# Fitting a nanobody to ribosomal protein uL24

How can a binder grip a surface where acidic and basic side chains crowd around a few small nonpolar ones? Burying a charge costs it its water, so polar groups need partners while the hydrocarbon between them needs a close fit. This is the problem posed by the strands and loops of large ribosomal subunit protein uL24 from Gammaproteobacteria.

Target sequence: MRKIRQEDQVIVIAGRDKGKRGEVVRVLDDDRLVVAGVNLVKKHQRANPQANQQGGILEREAPIHVSNVAIYNEESDRPDRVGIRVEDGRRVRYFKSDGSLVDGE

Starting nanobody (VHH): QVQLVESGGGLVQPGGSLRLSCAASGITFSRFSAGWYRQAPGKQRELVARSSSSGRAFYADSVKGRFTISRDNDKSTVYLQMNSLKPEDTAVYYCNILFVLPSGRDYDSSWGQGTQVTVSS

Folding the sequences together gives this model.
């Protein structure tokens, strides 16, 4: 079970974007994440209508390693850590600071 | 070819409201995360609000409680309702979507041309 998942709210804890918060919009295989609004870079891109790609110089979120982010606990308005426990026969993610569920149940 | 067209920007007094619209074509809108970014003079482009494909909304701290993102998948349109506008909200606002490339291993963004929002007393 991954500790950081798509649609999680995270905060950047290292690097040039330290302190920025964002939604995880994609989880990649090699422990990298795409986080909305984080690690924006310029990329030269050819138009490719089959791929629905706009051509030219575009900004996009480059992947960032999972070690550079922390789960963000919106209830307590702070960075937090993810724990995993069994509840009603299912593995669930919880915020380590207060035991509340990451997924809100 | 993906095209995004923003509208609804303009000049407004502090405390006023604007509603931005972003119409998308050339894409199946319901399957992508879409959002609004802004860039003020001398600053980097920053995320303002984002709507996931499942409809969950995320907001930058500076706009929470004042801005509301919504989407109409049937019209392939994402909206940003901006209330209680402040001079600090002055920027060019850009619509963005993130999508998976046909290879299935990479992703990219599509951006609109931008719409100017100016909040001035």
């Amino acid at each position: 079970m991954r500790k950081i998942r798509q649609e999680d709210q995270v905060i950047v804890i290292a690097g040039r974007d330290k302190g920025k918060r964002g939604e995880v919009v994609r989880v990649l295989d090699d422990d990298r994440l795409v986080v909305a609004g984080v690690n924006l870079v310029k990329k030269h891109q050819r138009a490719n209508p089959q791929a629905n790609q706009q051509g030219g110089i575009l900004e996009r979120e480059a992947p960032i390693h999972v070690s550079n982010v922390a789960i963000y606990n919106e209830e307590s308005d702070r960075p937090d850590r993810v724990g995993i426990r069994v509840e009603d026969g299912r593995r669930v993610r919880y915020f380590k600071s207060d035991g509340s569920l990451v997924d809100g149940e | 070819q993906v095209q995004l067209v923003e509208s609804g920007g303009g000049l407004v007094q502090p405390g006023g409201s604007l509603r931005l619209s972003c119409a998308a074509s050339g894409i199946t809108f319901s399957r992508f995360s879409a959002g609004w970014y802004r860039q003020a003079p001398g600053k980097q482009r920053e995320l303002v609000a984002r709507s996931s494909s499942s409809g969950r909304a995320f907001y930058a701290d500076s706009v929470k409680g004042r801005f509301t993102i919504s989407r109409d998948n049937d019209k392939s349109t994402v909206y940003l309702q901006m209330n209680s506008l402040k001079p600090e909200d002055t920027a060019v606002y850009y619509c963005n979507i993130l999508f998976v490339l046909p290879s299935g291993r990479d992703y990219d963004s599509s951006w609109g041309q931008g719409t100017q929002v100016t909040v001035s007393s």

All structures here are computer models, and all binding outcomes are predicted from them rather than measured. Numbering runs sequentially along each chain, without an antibody scheme. Every mutation is in the binder, and each variant is built on and compared with the best design so far.

## Arg50Ile + Ser54Tyr

Problem: Would Arg50Ile + Ser54Tyr leave the nanobody binding any differently from the starting design?

Solution: Yes, far more weakly, by prediction. In the original CDR2, Arg50 rests against target Ala36 and Ser54 hydrogen-bonds to target Glu7. The variant cannot be placed reliably, so its contacts are unknown, and neither mutation can be blamed alone.

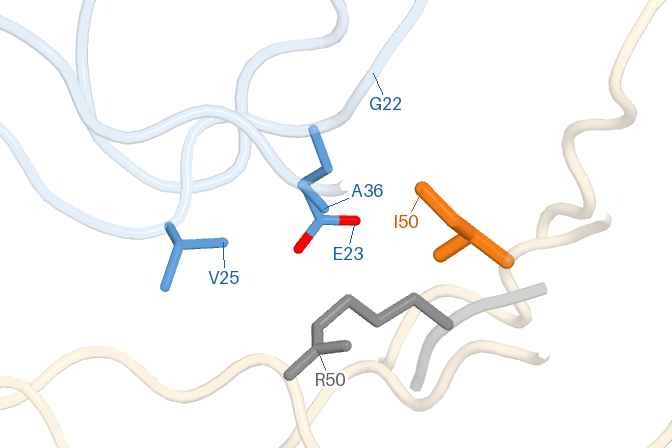
Arg50Ile near target Glu23, Val25 and Ala36, with the old side chain gray, the new one orange and target residues blue. Each close-up shows one of several predicted models, with close polar atoms joined by dashes; the discussion ignores those that don't recur across predictions.

## Ile27Val

Problem: Is the Ile27Val variant going to bind the target worse?

Solution: No, it is predicted to bind about equally. Neither side chain keeps a steady target contact from this CDR1 position, which may be why one carbon fewer matters little. The starting design stays.

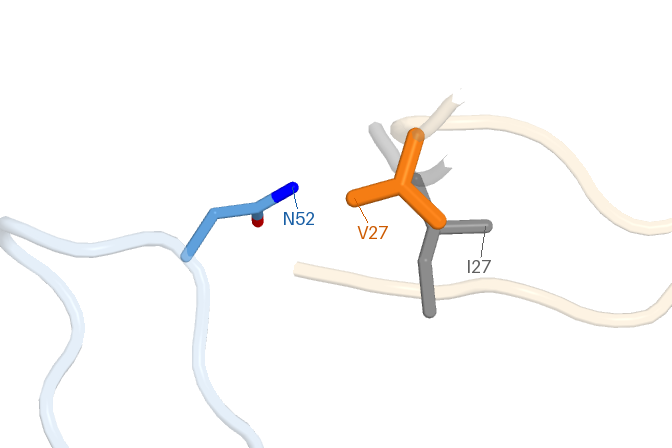
Ile27Val with target Asn52.

## Tyr107Gln + Ser109Phe

Problem: Which direction does affinity move with Tyr107Gln + Ser109Phe?

Solution: Predicted affinity moves sharply downward. In CDR3, Tyr107 lies against target Val34, Arg60, Glu61 and Pro63 and makes hydrogen bonds there, while Ser109 only grazes the target. No dependable pose emerges for the variant. Losing the ring at 107, adding bulk at 109, or both could be responsible.

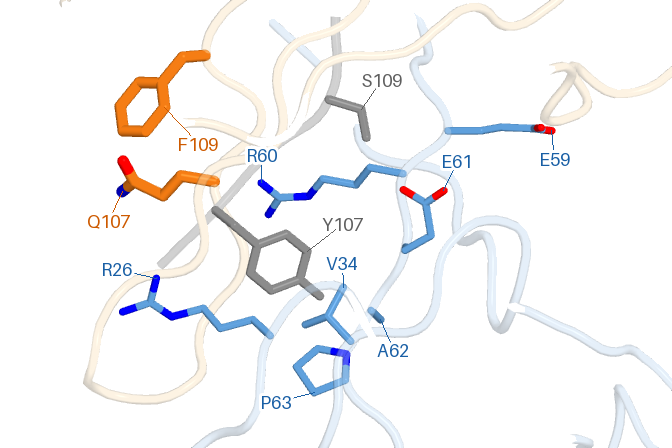
Tyr107Gln + Ser109Phe with target Val34 and the stretch from Glu59 to Pro63.

## Ser52His + Leu101His

Problem: Does Ser52His + Leu101His compromise recognition of the target?

Solution: Yes, predicted recognition suffers. Binder Ser52 hydrogen-bonds to target Glu7, and binder Leu101 touches target Gln53. A histidine ring may not fit where serine does, but the variant's placement is too uncertain to tell.

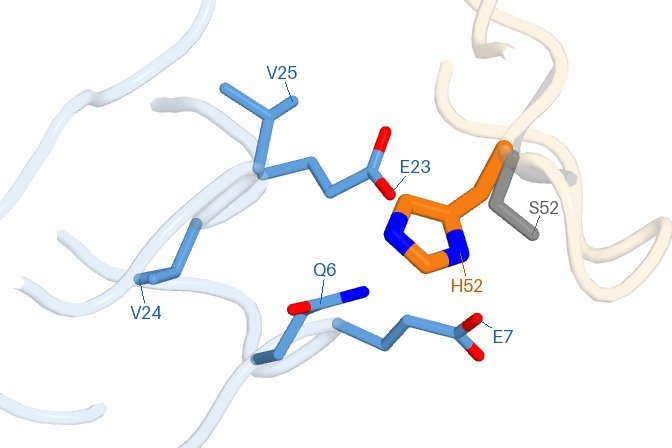
Ser52His, laid onto the earlier design's pose, near target Gln6, Glu7 and Glu23.

## Leu101Tyr

Problem: If you tried Leu101Tyr, what outcome for binding would you anticipate?

Solution: An improvement is predicted, making this the best design so far. Leucine's contact with target Gln53 goes, and tyrosine finds no steady partner. The pose shifts: binder Leu47 moves from target Ala36 to Arg21, binder Phe58 reaches target Glu74, and the backbone of binder Tyr59 bonds to target Arg21. Some framework contacts with target Glu59 and Glu61 are lost. The benefit appears to be indirect.

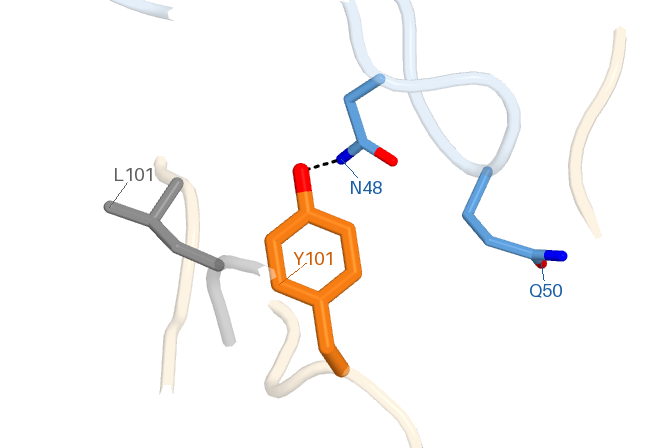
Leu101Tyr, with the old binder laid onto the new pose, near target Asn48 and Gln50.

## Phe58Ile + Gly104Thr

Problem: Would Phe58Ile + Gly104Thr make the nanobody bind any differently?

Solution: Yes, it is predicted to bind more strongly, and both mutations are carried forward. Binder position 58 still touches target Gln9 but trades Glu74 for Glu23. Thr104 loses glycine's backbone hydrogen bond to target Arg26, while the backbone of binder Tyr101 gains one. Isoleucine may fit the strand surface better, or threonine may reshape CDR3.

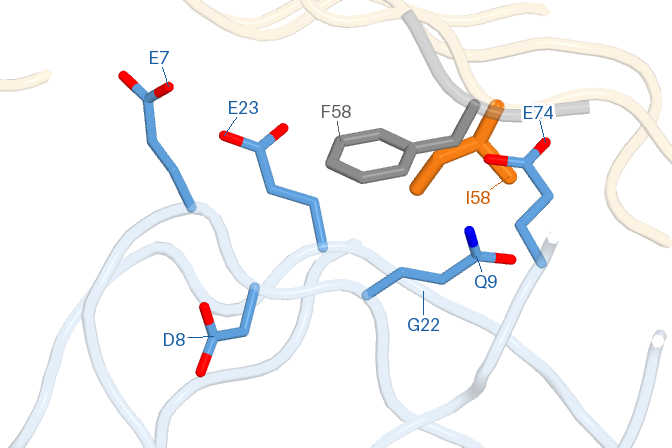
Phe58Ile among target Gln9, Glu23 and Glu74.

## Arg105Asp + Ser109Thr

Problem: Is the Arg105Asp + Ser109Thr variant going to bind worse?

Solution: Yes, worse in the prediction. Binder Arg105 only brushes target Arg26, whereas Asp105 settles against target Leu28. Serine and threonine at 109 both hydrogen-bond to target Glu61. These contacts do not explain the decline.

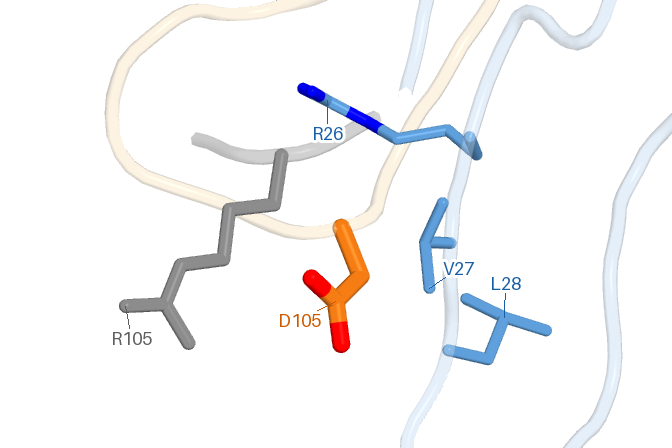
Arg105Asp beside target Arg26, Val27 and Leu28.

## Ile58Phe + Tyr101Ile + Arg105Asp

Problem: Which way does affinity move with Ile58Phe + Tyr101Ile + Arg105Asp?

Solution: Computed affinity falls a long way. Phe58 keeps target Gln9 but loses Glu23, Ile101 lacks tyrosine's backbone bond to target Arg26, and position 105 merely skims that arginine before and after. Disturbing two positions involved in earlier gains probably contributes.

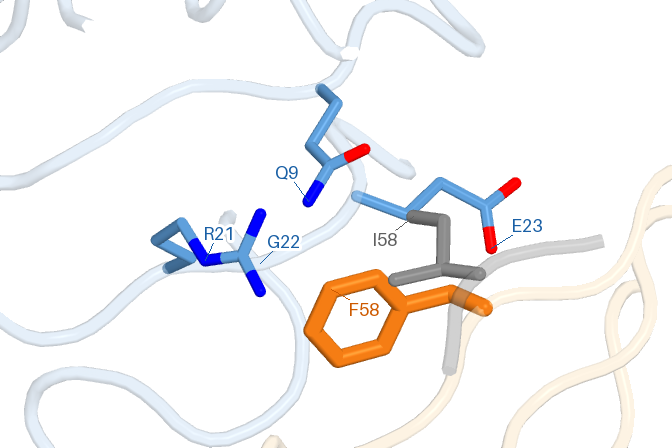
Ile58Phe with target Gln9, Arg21 and Glu23.

## Ser54Tyr + Ile58Leu + Asp106Glu

Problem: Does Ser54Tyr + Ile58Leu + Asp106Glu compromise recognition?

Solution: Yes, modelled recognition is severely compromised. Tyr54 still bonds to target Glu7, but Leu58 leaves target Gln9 and Glu23 for Arg21, and Glu106 loses aspartate's salt bridge to target Arg60. Binder Arg50 also loses its bridge to target Glu23, and binder Ser52 releases Glu7. A new bridge from binder Arg56 to target Glu74 apparently cannot compensate. Keeping a charge does not guarantee keeping its partner.

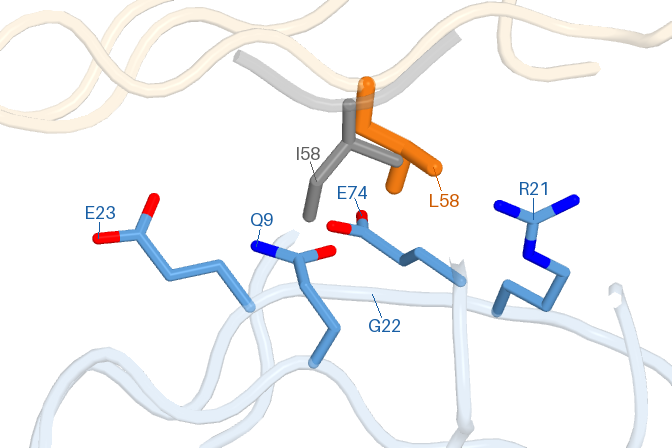
Ile58Leu with target Gln9, Arg21, Glu23 and Glu74.

## Ser109Thr

Problem: What would you anticipate for binding from Ser109Thr alone?

Solution: A decline is predicted. The hydrogen bond to target Glu61 survives, so the contacts give no clear cause, though the added methyl may strain the local fit. This mutation could account for the earlier decline of Arg105Asp + Ser109Thr.

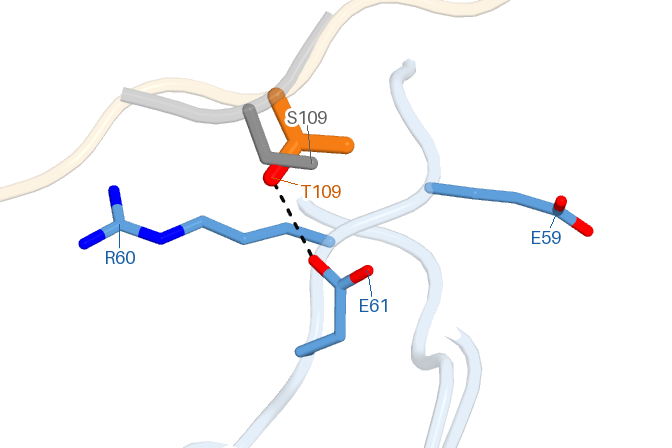
Ser109Thr beside target Glu59, Arg60 and Glu61.

## Arg50His + Tyr59Phe + Val100Ile

Problem: Would Arg50His + Tyr59Phe + Val100Ile change how the nanobody binds?

Solution: Yes, predicted binding is much weaker. Arg50's salt bridge to target Glu23 and contact with Ala36 give way to histidine hydrogen bonds with target Gln9 and Glu23. Phe59 keeps the backbone bond to target Arg21, and Ile100 loses a faint touch on target Arg26. The pose shifts, and binder Ser52 and Ser54 lose their bonds to target Glu7. A shorter, mostly neutral histidine is a plausible cause, though it is not isolated.

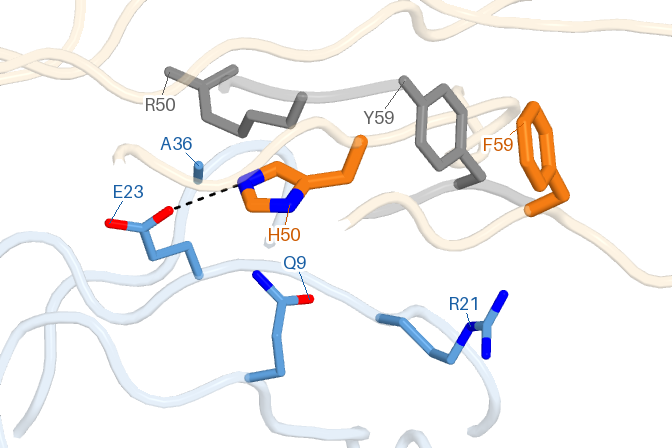
Arg50His + Tyr59Phe with target Gln9, Arg21, Glu23 and Ala36.

## Leu98Ile + Val100Leu + Arg105Asp

Problem: Is the Leu98Ile + Val100Leu + Arg105Asp variant going to bind worse?

Solution: No, it is predicted to bind better, and all three mutations are kept. Ile98 preserves contact with target Val25 and Ala36, and the longer Leu100 now leans on target Arg26. Asp105 meets target Leu28 and bonds to Arg26 through its backbone, while binder Ser54 adds a backbone bond to target Glu7. Removing a positive charge near Arg26 may help, but Asp105 also appears in two rejected variants, so the credit belongs to the combination.

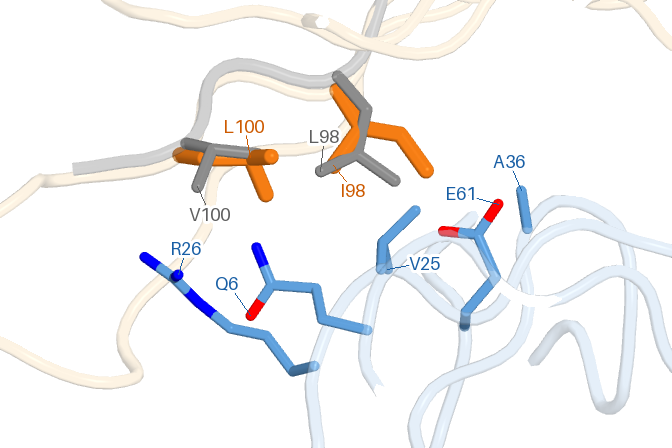
Leu98Ile + Val100Leu with target Val25, Arg26 and Ala36.

## Ser33Gly

Problem: In which direction does Ser33Gly move affinity?

Solution: Downward, by prediction. Ser33 in CDR1 hydrogen-bonds to target Glu23, which glycine scarcely reaches. The binder also loses Ser54's backbone bond to target Glu7 and Tyr107's bond to target Arg60, although its Ser109 gains contact with Arg60. The hydroxyl at 33 probably helps seat the wider interface.

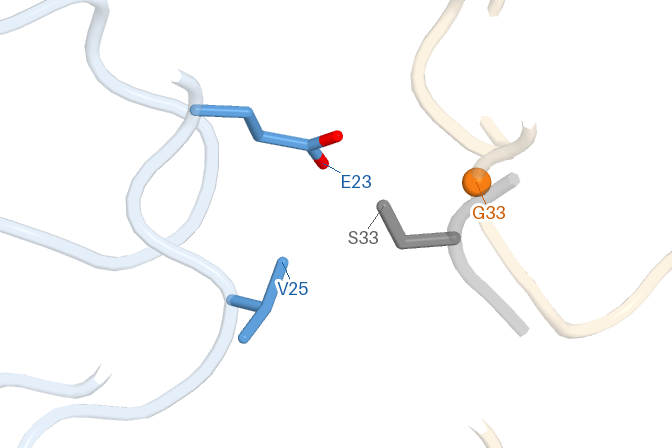
Ser33Gly near target Glu23 and Val25.

## Tyr107Phe

Problem: Does Tyr107Phe compromise recognition of the target?

Solution: No, predicted recognition is essentially unaffected, and tyrosine stays. The side-chain hydrogen bonds to target Arg60 and the Glu61 backbone disappear, but phenylalanine still covers target Val34 and Arg60, touches Glu61 and bonds to Arg60 through its own backbone. The ring seems to matter more than the hydroxyl.

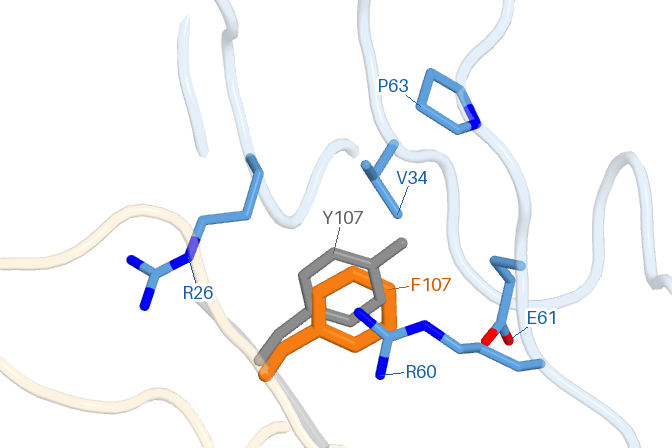
Tyr107Phe with target Val34, Arg60 and Glu61.

## Ser51Asn + Ser53Leu + Tyr101Phe

Problem: If you tried Ser51Asn + Ser53Leu + Tyr101Phe, what would you expect?

Solution: A decline in computed binding. Asn51 loses a marginal contact with target Glu23. Leu53 exchanges serine's bond to target Glu7 for packing there and a backbone bond to Glu23, and Phe101 loses the backbone bond to target Arg26. Binder Ser52 and Ser54 each give up a bond to Glu7. Binder Arg31 and Arg56 gain salt bridges to target Glu7 and Glu74, but these seem not to offset the losses.

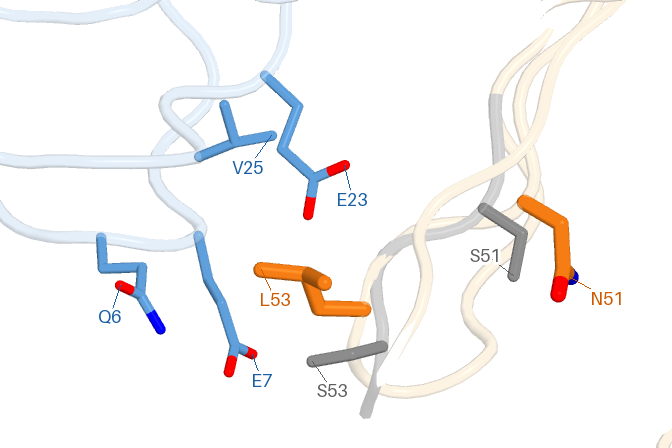
Ser51Asn + Ser53Leu near target Gln6, Glu7 and Glu23.

## Tyr59Ile

Problem: Would Tyr59Ile leave binding any different from the best design so far?

Solution: No, essentially no difference is predicted, and the mutation is not kept. Tyr59's backbone bond to target Arg21 fades to a glancing contact, while binder Ile58 gains packing against target Gly22. The two effects may cancel.

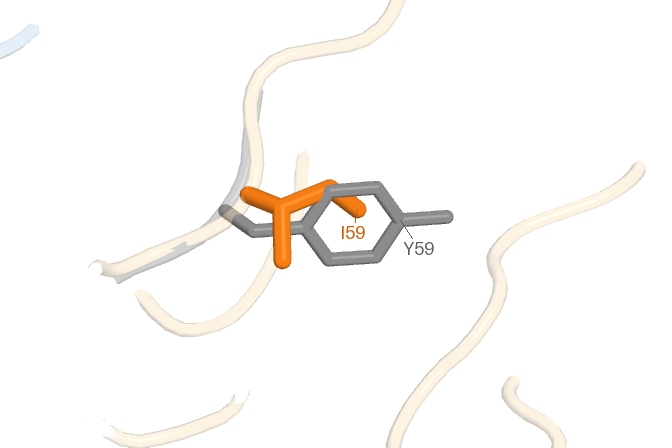
Tyr59Ile, with no target residue close enough to be drawn.

## Ser52Lys + Asp105Leu

Problem: Is the Ser52Lys + Asp105Leu variant going to bind worse?

Solution: Yes, it is predicted to bind worse. Position 52 leaves target Glu7 for a salt bridge with Glu74, and Leu105 loses aspartate's contacts with target Arg26 and Leu28. In a shifted pose, the framework gains contacts with target Lys20, Ala36 and Leu40, but binder Ser54 parts from Glu7 and binder Arg50 from Ala36. The new contacts seem a poor trade for the old network.

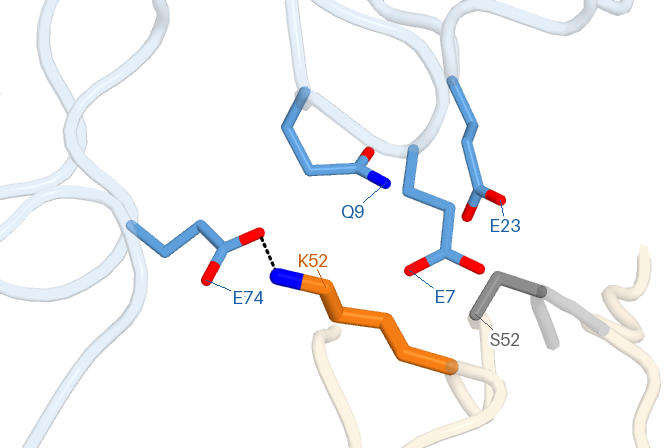
Ser52Lys with target Glu7, Gln9, Glu23 and Glu74.

## What this target wants from a binder

The overall best design carries Phe58Ile + Leu98Ile + Val100Leu + Leu101Tyr + Gly104Thr + Arg105Asp. It is predicted to bind far better than the start, with a confidently modelled interface.

Final sequence: QVQLVESGGGLVQPGGSLRLSCAASGITFSRFSAGWYRQAPGKQRELVARSSSSGRAIYADSVKGRFTISRDNDKSTVYLQMNSLKPEDTAVYYCNIIFLYPSTDDYDSSWGQGTQVTVSS

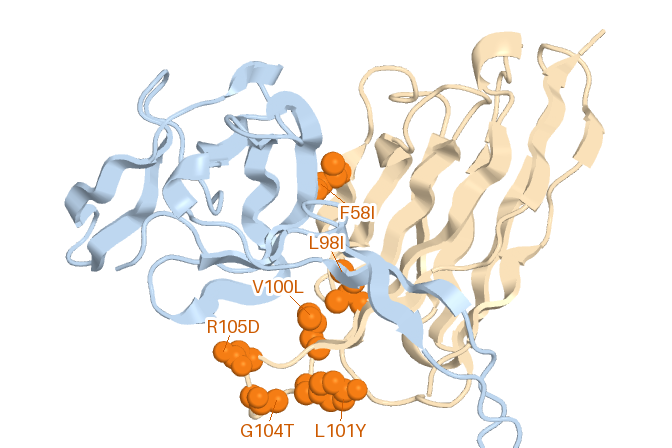
The whole final complex, with the target pale blue, the binder pale orange and side chains that differ from the start as orange spheres.

The predictions favor small hydrogen-bond donors facing the target's glutamates: binder serines 52 to 54 at Glu7, Ser33 at Glu23 and Ser109 at Glu61. Well-placed charges accompany them, with binder Arg50 pairing with target Glu23 and binder Asp106 with target Arg60. Framework Arg45 and Asp61 bridge to target Glu59 and Arg21, though no variant tests them.

For packing, the favored design puts Ile58 against target Gln9 and Glu23, Ile98 on target Val25 and Ala36, and Leu100 along target Arg26. An aromatic ring at binder 107, with or without a hydroxyl, covers target Val34 and Arg60. Target Arg26 also bonds to the CDR3 backbone at Tyr101, Thr104, Asp105 and Asp106, which suggests that loop shape matters alongside side-chain chemistry.

The predictions disfavor glycine at binder 33 and threonine at 109. On the less certain evidence of combined mutations, they also argue against enlarging the CDR2 serines, replacing Arg50, Ile58 or Tyr101, lengthening Asp106, and removing the ring at 107.